# Mutations in an antibody Fv designed against a clostridial sporulation protein

The target was a sporulation protein from Clostridia: MRLYDEILKKLGGGESELAAGARYTVLPGRGGYFQGVKTVSEFSPERVILCFRRAVLEIEGCNFTVEKYCDGDLELSGKILCIKLSEG

The starting Fv, with heavy (HC) and light (LC) chains each numbered sequentially, was: VH: QVQLVQSGAEVVKPGASVKVSCKASGYTSQYITYHWVRQAPGQGLEWIGSIFLILRSTNYAQKFQGRATLTVDTSISTAYMELSRLRSDDTAVYYCTRIQYGKDGYEEVWGKGTTVTVSS VL: DIVMTQTPLSLSVTPGQPASISCKSSQSLELRLSYPYLSWYLQKPGQSPQSLIYKVSNRHSGVPDRFSGSGSGTDFTLKISRVEAEDVGVYYCGQSLYGRLTFGSGTKVEIK

Co-folded model of the target and the binder:
């Protein structure tokens, strides 16, 4: 997962989320890395809802579990099938 | 069926702290969330805070931030809510609830409540 | 925080007749991938609250099918198709969007 951080920075994918107080990297089939998490409103094997400063991420998939959670940084393992961002 | 057994009634003085326990019987899971809700005499329901086991993450209502502390001892399946600097308006019944989210919906169970009376 | 407004505050119902309770949120509870996190609870006299409905319209296990929930956006309704004596108590709606729970002030249901 750390290997892809530099790639996404160069592609600008993570930077588009800075204004919403969220930054995330998805590795298909392996999970994702989420920065700036303020609270969590749901965590199940199939669904995770993360709340950021000005955004909510709904994450659907399967086999979700936590590799690491520290200081608003979440390393999520599992298969991510859908992510939807809602600002507000 | 999962049951939640809460600790017994407490009478405490203003300024003191109270710690209420909530022991779950039955299955356990890392996907369990506990909520703590209180009800003052003759009043409605008021959320205190929540703790997510898989994250060891807590979220508190603004009113209770800095006064409430939620913990879980997973070895004995027991959630705890501690409230400090008690005032007379903290007199209430304190409930724990236990939720497990899943692909087929979710299960939610309420404890029977713990009466906390703050009396000088 | 999201304010939940329930109406009516109390309801007297003839046994066997329907009852309807409204819950309005101060802002939309809609999510893009899921139904809103809007729940209904019943607190019978002298008891702890019990869960009736989750995610607007889903009955918890063991809840009779005379209870039904509906709604979207900011407007939600609990209906009891035929009120029975055991349905007496205070009904609360609650929401958990953004990980912060808030409850309506309650609707007391009594039998005439």
């Amino acid at each position: 997962m750390r290997l892809y951080d530099e790639i996404l920075k160069k592609l600008g994918g993570g930077e588009s989320e800075l204004a919403a107080g969220a930054r995330y990297t998805v590795l298909p089939g392996r999970g994702g890395y989420f920065q700036g998490v303020k609270t969590v409103s749901e965590f199940s094997p199939e669904r995770v809802i993360l709340c950021f400063r000005r955004a909510v991420l709904e994450i659907e998939g399967c086999n979700f579990t936590v590799e690491k959670y520290c200081d608003g940084d979440l390393e999520l393992s599992g298969k991510i099938l859908c992510i939807k961002l809602s600002e507000g | 069926q999962v049951q939640l057994v809460q600790s017994g009634a407490e009478v405490v003085k203003p300024g003191a702290s109270v710690k209420v326990s909530c022991k779950a019987s039955g299955y356990t899971s890392q996907y369990i969330t506990y909520h703590w809700v209180r009800q003052a005499p003759g009043q409605g329901l008021e959320w205190i805070g929540s703790i997510f086991l898989i994250l060891r993450s807590t979220n508190y209502a603004q009113k209770f931030q800095g006064r409430a502390t939620l913990t879980v001892d997973t070895s004995i399946s027991t959630a705890y809510m501690e409230l400090s600097r008690l005032r007379s308006d903290d007199t209430a019944v304190y409930y724990c609830t236990r939720i497990q989210y899943g692909k087929d919906g979710y299960e939610e169970v309420w404890g029977k409540g713990t009466t906390v009376t703050v009396s000088s | 925080d999201i304010v939940m407004t329930q109406t009516p505050l109390s309801l007297s119902v003839t046994p066997g007749q329907p009852a309807s309770i409204s819950c309005k949120s101060s802002q939309s509870l809609e999510l893009r991938l899921s139904y809103p996190y809007l729940s209904w609870y019943l607190q019978k006299p002298g008891q702890s609250p019990q869960s009736l409905i989750y995610k607007v319209s889903n009955r918890h296990s063991g809840v009779p099918d005379r209870f039904s929930g509906s709604g979207s956006g900011t407007d939600f309704t609990l209906k009891i198709s035929r009120v029975e004596a055991e349905d007496v108590g205070v009904y609360y709606c609650g929401q958990s969007l953004y990980g912060r729970l808030t409850f309506g002030s309650g609707t007391k249901v009594e039998i005439k």

All structures and mutational effects were computed, and none was measured experimentally.

## Trial 1: LC S96H and G99S

In CDR-L3, LC Ser96 lightly touched target Ser41, and LC Gly99 grazed target Val40, Ser41 and Cys51. The predicted interaction of the S96H/G99S variant kept roughly the strength of the parent sequence, and neither mutation was retained. LC His96 remained marginal, and Ser99 made no stable contact. LC Leu97 gained a backbone hydrogen bond to target Ser41, perhaps offset by LC Tyr98 leaving target Cys51.

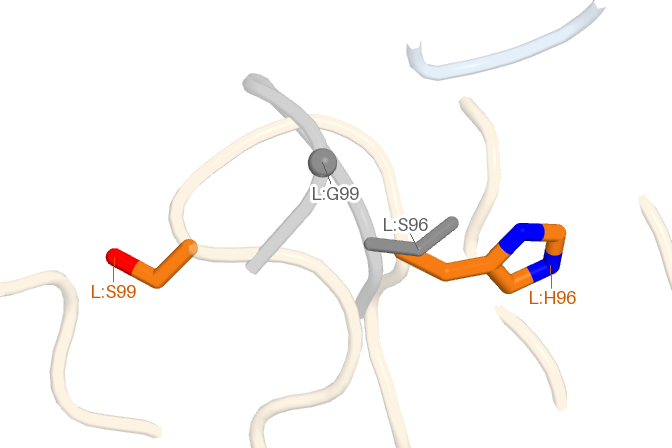
LC S96H and G99S, with the parent superposed on the new pose (old side chains gray, new orange; target residues, blue in other close-ups, are too distant to appear). Throughout, dashed lines are the polar contacts of just the one model drawn; the description keeps to bonds found in a majority of the models.

## Trial 2: HC Y101L and LC L33W

HC Tyr101 (CDR-H3) lay against target Glu42. LC Leu33 (CDR-L1) contacted target Glu58, Glu60, Cys82 and Lys84, its backbone hydrogen-bonding to Glu58. The variant's computed affinity came out far behind the parent's, and it was discarded. HC Leu101 still met target Glu42, but LC Trp33 lost the hydrogen bond and reached only target Glu58 and Lys84. The indole may have fitted poorly, although neither mutation was tested alone.

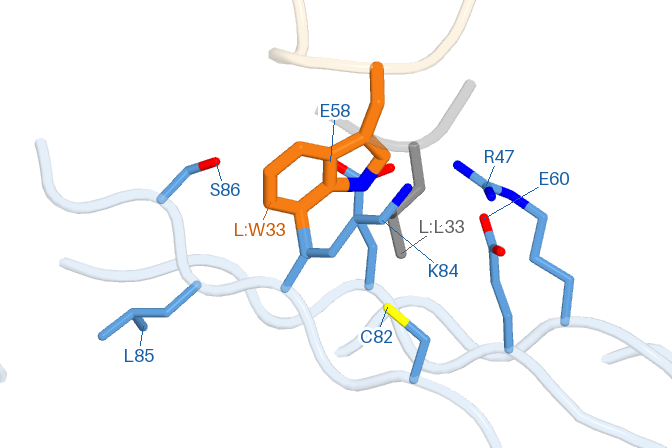
LC L33W with target Glu58, Glu60, Cys82 and Lys84.

## Trial 3: LC G99R

Arginine replaced LC Gly99, which skirted target Val40, Ser41 and Cys51. G99R seemed to hurt predicted binding severely and was dropped. The variant could not be placed reliably on the target. A long, charged side chain may have been too much to accommodate beside this strand.

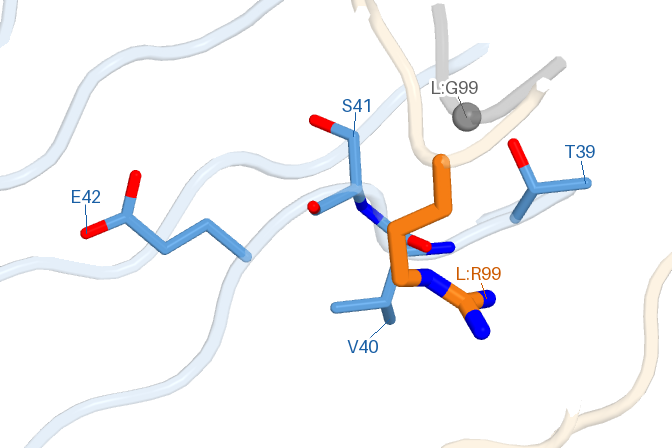
LC G99R superposed on the parent pose, with target Thr39 to Glu42.

## Trial 4: HC I54Y and L55W

In CDR-H2, HC Ile54 contacted target Phe43, Thr65 and Val66, while HC Leu55 covered target Val40, Phe43, Val66 and Tyr69. The I54Y/L55W variant showed much poorer modelled binding and was rejected. No dependable binding geometry emerged, possibly because adjacent large rings overfilled this mostly hydrophobic patch.

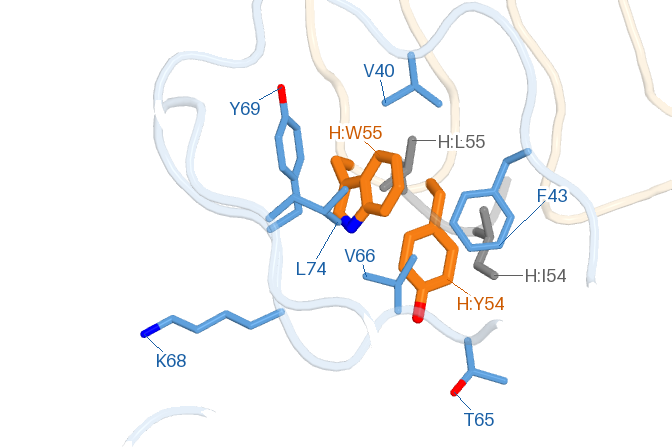
HC I54Y and L55W with target Val40, Phe43, Val66 and Tyr69.

## Trial 5: HC I54M and S57N

HC Ile54 rested on target Phe43, Thr65 and Val66, and nearby HC Ser57 brushed target Tyr69. The variant's expected affinity sank far below that of the parent sequence, which was kept. HC Met54 lost target Thr65, and HC Asn57 only grazed target Val40 and Tyr69. Target Phe43 gained HC Phe52 as a partner but lost HC Leu55. Flexible methionine may have packed less well than branched isoleucine, though S57N could also have contributed.

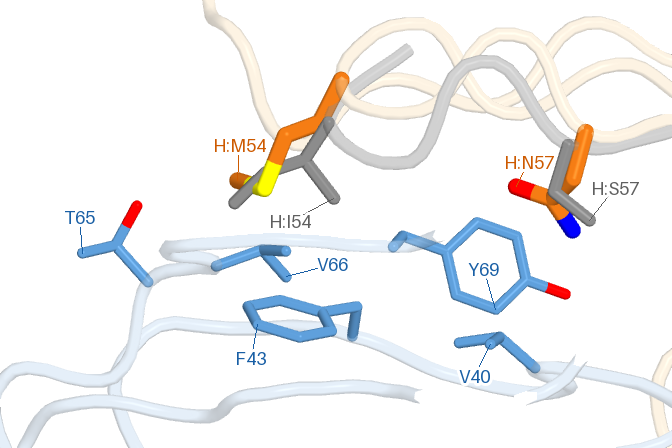
HC I54M and S57N with target Val40, Phe43, Thr65, Val66 and Tyr69.

## Trial 6: LC Y37I and Y98F

LC Tyr37 (CDR-L1) hydrogen-bonded to target Glu42 and Arg47 and contacted Ile49; LC Tyr98 (CDR-L3) lay on target Cys51 and Val56. With Y37I/Y98F, predicted affinity stayed about where it was, and the pair was not adopted. LC Ile37 lost those bonds but packed against target Ser41 and Ile49. LC Phe98 kept the ring contacts and added a backbone hydrogen bond to target Thr39, while the LC Arg32 backbone switched from target Glu58 to Ser86. Gains and losses apparently balanced.

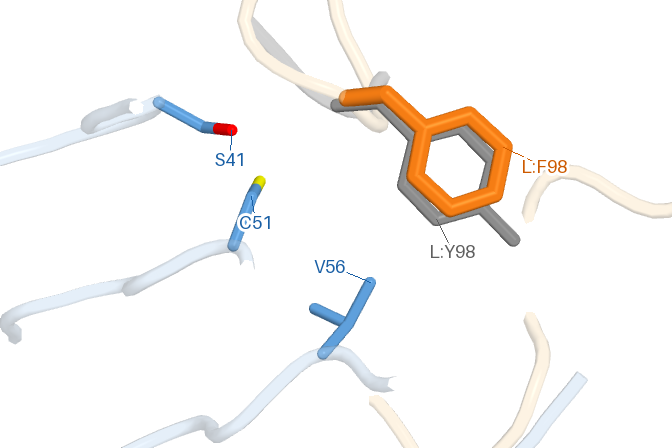
LC Y98F with target Ser41, Cys51 and Val56.

## Trial 7: HC I54K

Lysine replaced HC Ile54 against target Phe43, Thr65 and Val66. The modelled interaction lost strength relative to the parent sequence, and I54K was discarded. HC Lys54 retained only a glancing contact with target Val66, and HC Tyr101 shifted from target Glu42 to Pro45 and Glu46. This isolated mutation suggested that a charge was poorly suited to the nonpolar patch.

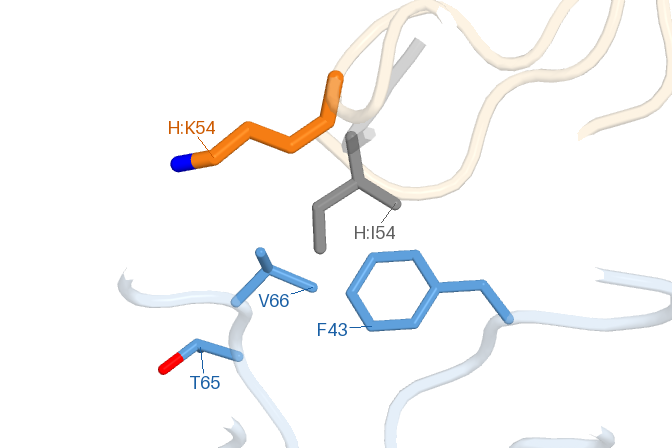
HC I54K with target Phe43, Thr65 and Val66.

## Trial 8: HC I54L and L55Y

HC Ile54 and Leu55 shared target Phe43 and Val66. Set against the parent sequence, the I54L/L55Y variant came out far behind in computed affinity and was rejected. Its placement was uncertain, so contacts offered no explanation; altered branching at HC 54 or added bulk at HC 55 could have been responsible.

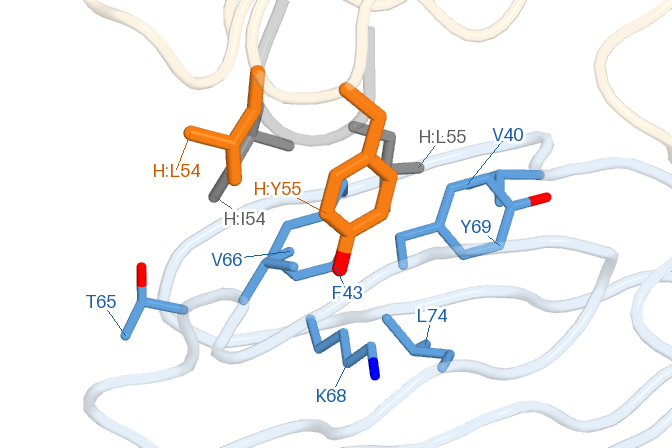
HC I54L and L55Y superposed on the parent pose, with target Val40, Phe43, Val66 and Tyr69.

## Trial 9: LC L33S

Serine replaced LC Leu33, which spanned target Glu58, Glu60, Cys82 and Lys84. L33S seemed not to matter for predicted binding and was not retained. LC Ser33 kept only target Lys84, but LC Leu31 gained target Ile49 and Val56, and LC Ser34 hydrogen-bonded to target Arg47. The rest of the loop probably compensated.

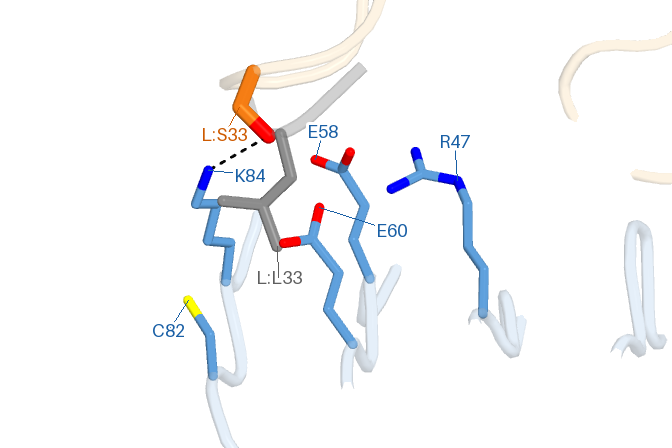
LC L33S with target Arg47, Glu58, Glu60, Cys82 and Lys84.

## Trial 10: HC L55W and Y101N

HC Leu55 sat among target Val40, Phe43, Val66 and Tyr69, and HC Tyr101 against target Glu42. The variant showed poorer computed binding and was dropped. HC Trp55 exchanged target Phe43 for Leu74, HC Asn101 merely skimmed target Glu42 and Ser44 to Glu46, and LC Tyr98 left target Cys51. Lost packing was a plausible cause, but the mutations' effects could not be separated.

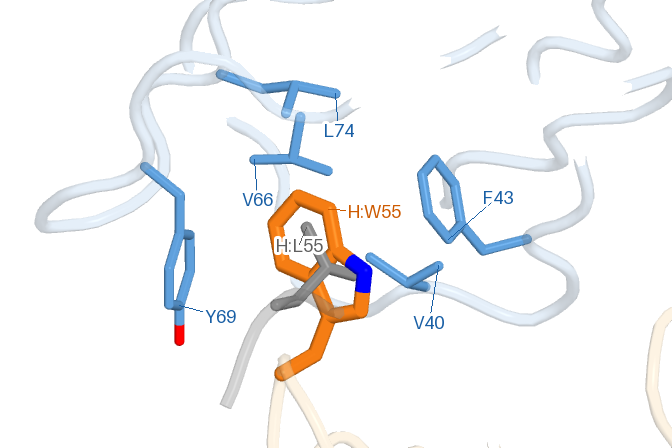
HC L55W with target Val40, Phe43, Val66, Tyr69 and Leu74.

## Trial 11: LC G99N

Asparagine replaced LC Gly99, at the fringe of target Val40, Ser41 and Cys51. Expected affinity rose above the parent's, and G99N was carried forward. LC Asn99 hydrogen-bonded to the target Val40 backbone. Packing also shifted: HC Phe52 moved from target Ser41 to Phe43, LC Leu31 and Leu33 gained target Cys51 and Ser86, respectively, and HC Leu55 lost target Phe43 and Val66. The amide probably had the reach that serine lacked, without arginine's bulk and charge.

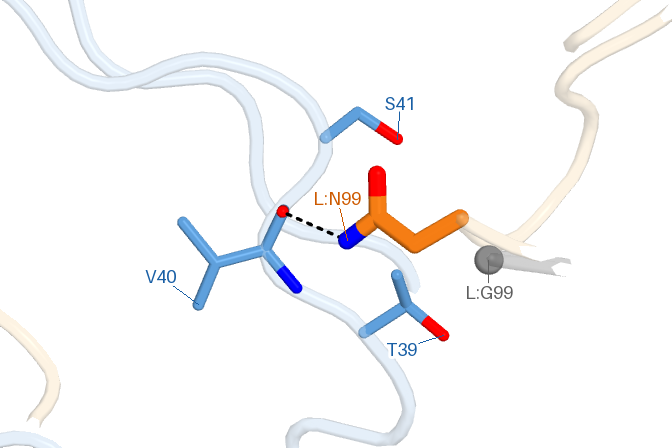
LC G99N with target Thr39, Val40 and Ser41, the parent superposed on the new pose.

## Trial 12: LC R32G and Y35K

In CDR-L1, LC Arg32 now lay against target Ser86, while LC Tyr35 had no persistent contact. With R32G/Y35K, predicted affinity rose, and both mutations entered the parent sequence. LC Gly32 only brushed target Val56 and Ser86, LC Lys35 made no stable contact, and LC Leu33 lost target Ser86. The contacts did not explain the gain.

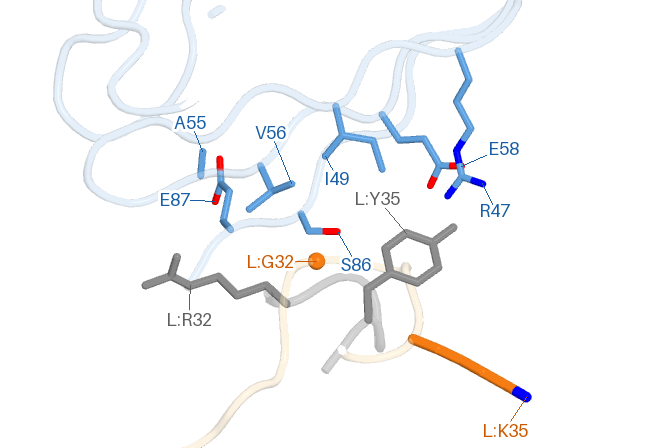
LC R32G and Y35K with target Arg47, Val56, Glu58 and Ser86.

## Trial 13: HC I54E and G102W

HC Ile54 contacted target Phe43 and Val66, and HC Gly102 (CDR-H3) grazed target Ser44 and Glu46. The modelled interaction lost considerable strength against the parent sequence, and the pair was discarded. No reliable complex was obtained. A carboxylate on the nonpolar patch would likely be costly, as lysine appeared to be, but HC Trp102 might also have crowded the loop.

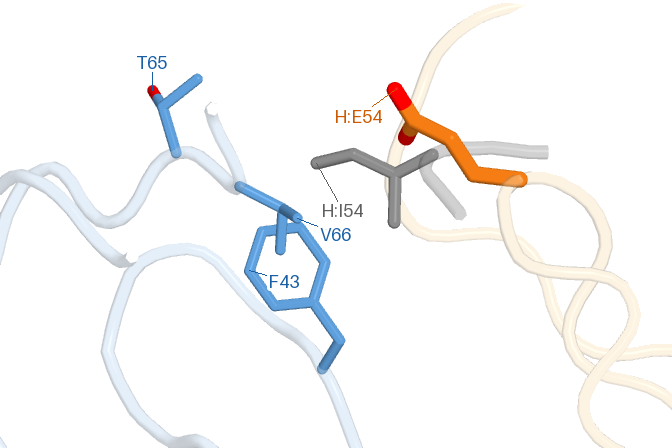
HC I54E with target Phe43, Thr65 and Val66.

## Trial 14: HC I32V and Y101W

HC Ile32 (CDR-H1) had no lasting target contact, and HC Tyr101 rested on target Glu42. The variant's computed affinity came out ahead, and it became the parent sequence. HC Val32 likewise lacked stable contacts, whereas HC Trp101 extended across target Glu42, Phe43 and Ser44. HC Gly102 gained a backbone hydrogen bond to target Ser44, and HC Phe52 gained target Glu42. Broader coverage of the strand by the indole was a plausible reason, although I32V may have contributed.

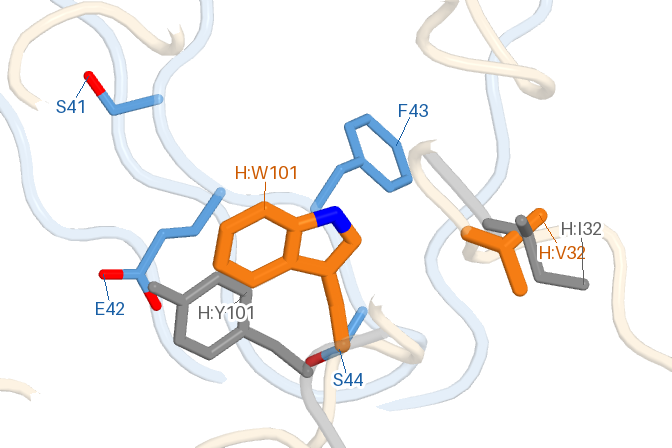
HC I32V and Y101W with target Ser41 to Ser44.

## Trial 15: HC L55Y and LC L31M

HC Leu55 contacted target Val40, Phe43 and Tyr69, and LC Leu31 (CDR-L1) contacted target Cys51 and Val56. L55Y/L31M seemed to hurt predicted binding greatly and was rejected. The binding geometry was unresolved. Every variant with an aromatic at HC 55 had fared worse, suggesting limited room, but each carried a second mutation.

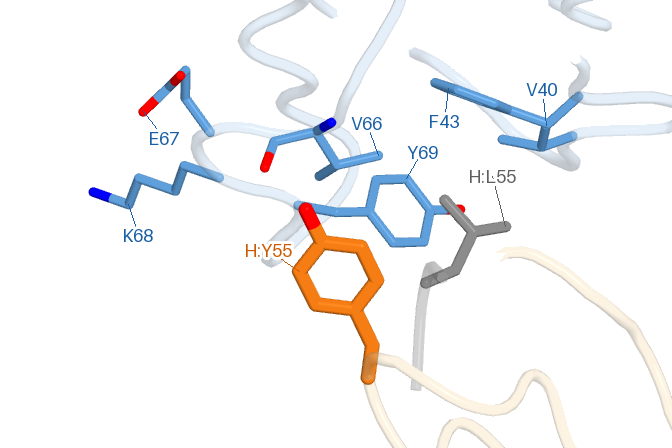
HC L55Y superposed on the parent pose, with target Val40, Phe43, Val66 and Tyr69.

## Final design and target preferences

The best design combined HC I32V and Y101W with LC R32G, Y35K and G99N: VH: QVQLVQSGAEVVKPGASVKVSCKASGYTSQYVTYHWVRQAPGQGLEWIGSIFLILRSTNYAQKFQGRATLTVDTSISTAYMELSRLRSDDTAVYYCTRIQWGKDGYEEVWGKGTTVTVSS VL: DIVMTQTPLSLSVTPGQPASISCKSSQSLELGLSKPYLSWYLQKPGQSPQSLIYKVSNRHSGVPDRFSGSGSGTDFTLKISRVEAEDVGVYYCGQSLYNRLTFGSGTKVEIK

It was predicted to bind far better than the starting Fv, through a confidently modelled interface.

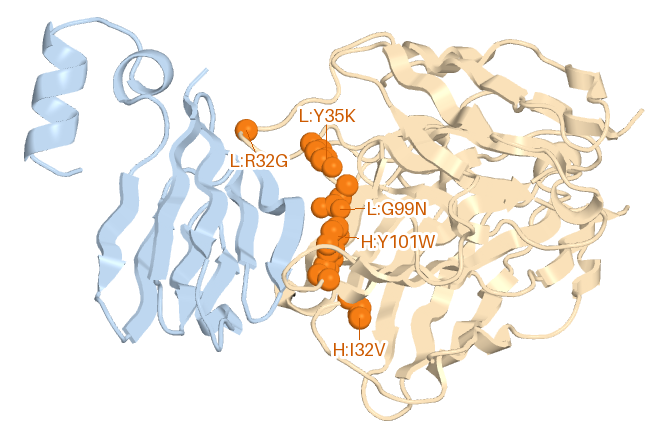
The final complex, with the target pale blue, the binder pale orange and mutated side chains as orange spheres.

The predictions favored a binder that covered the target strand from Val40 to Ser44 with aromatic rings, here HC Tyr31, Phe52 and Trp101. Branched aliphatic side chains, HC Ile54 and Leu55, suited the hydrophobic patch around target Phe43, Val66 and Tyr69. Polar anchors complemented this packing: the short amide of LC Asn99 bonded to the target Val40 backbone, HC Tyr31 to the target Phe64 backbone, and the HC Gly102 backbone to target Ser44. Target Glu42 formed a hydrogen bond with LC Tyr37 and a salt bridge with LC Lys55, while hydrophobic LC Leu31 and Tyr98 covered target Cys51.

Parts of the light chain were more permissive, accepting serine at LC 33 or the Y37I/Y98F pair. The predictions disfavored lysine at HC 54 and arginine at LC 99. On the weaker evidence of paired mutations, they also argued against the other replacements tried at HC 54, aromatics at HC 55, smaller nonaromatic residues at HC 101, and tryptophan at HC 102 or LC 33.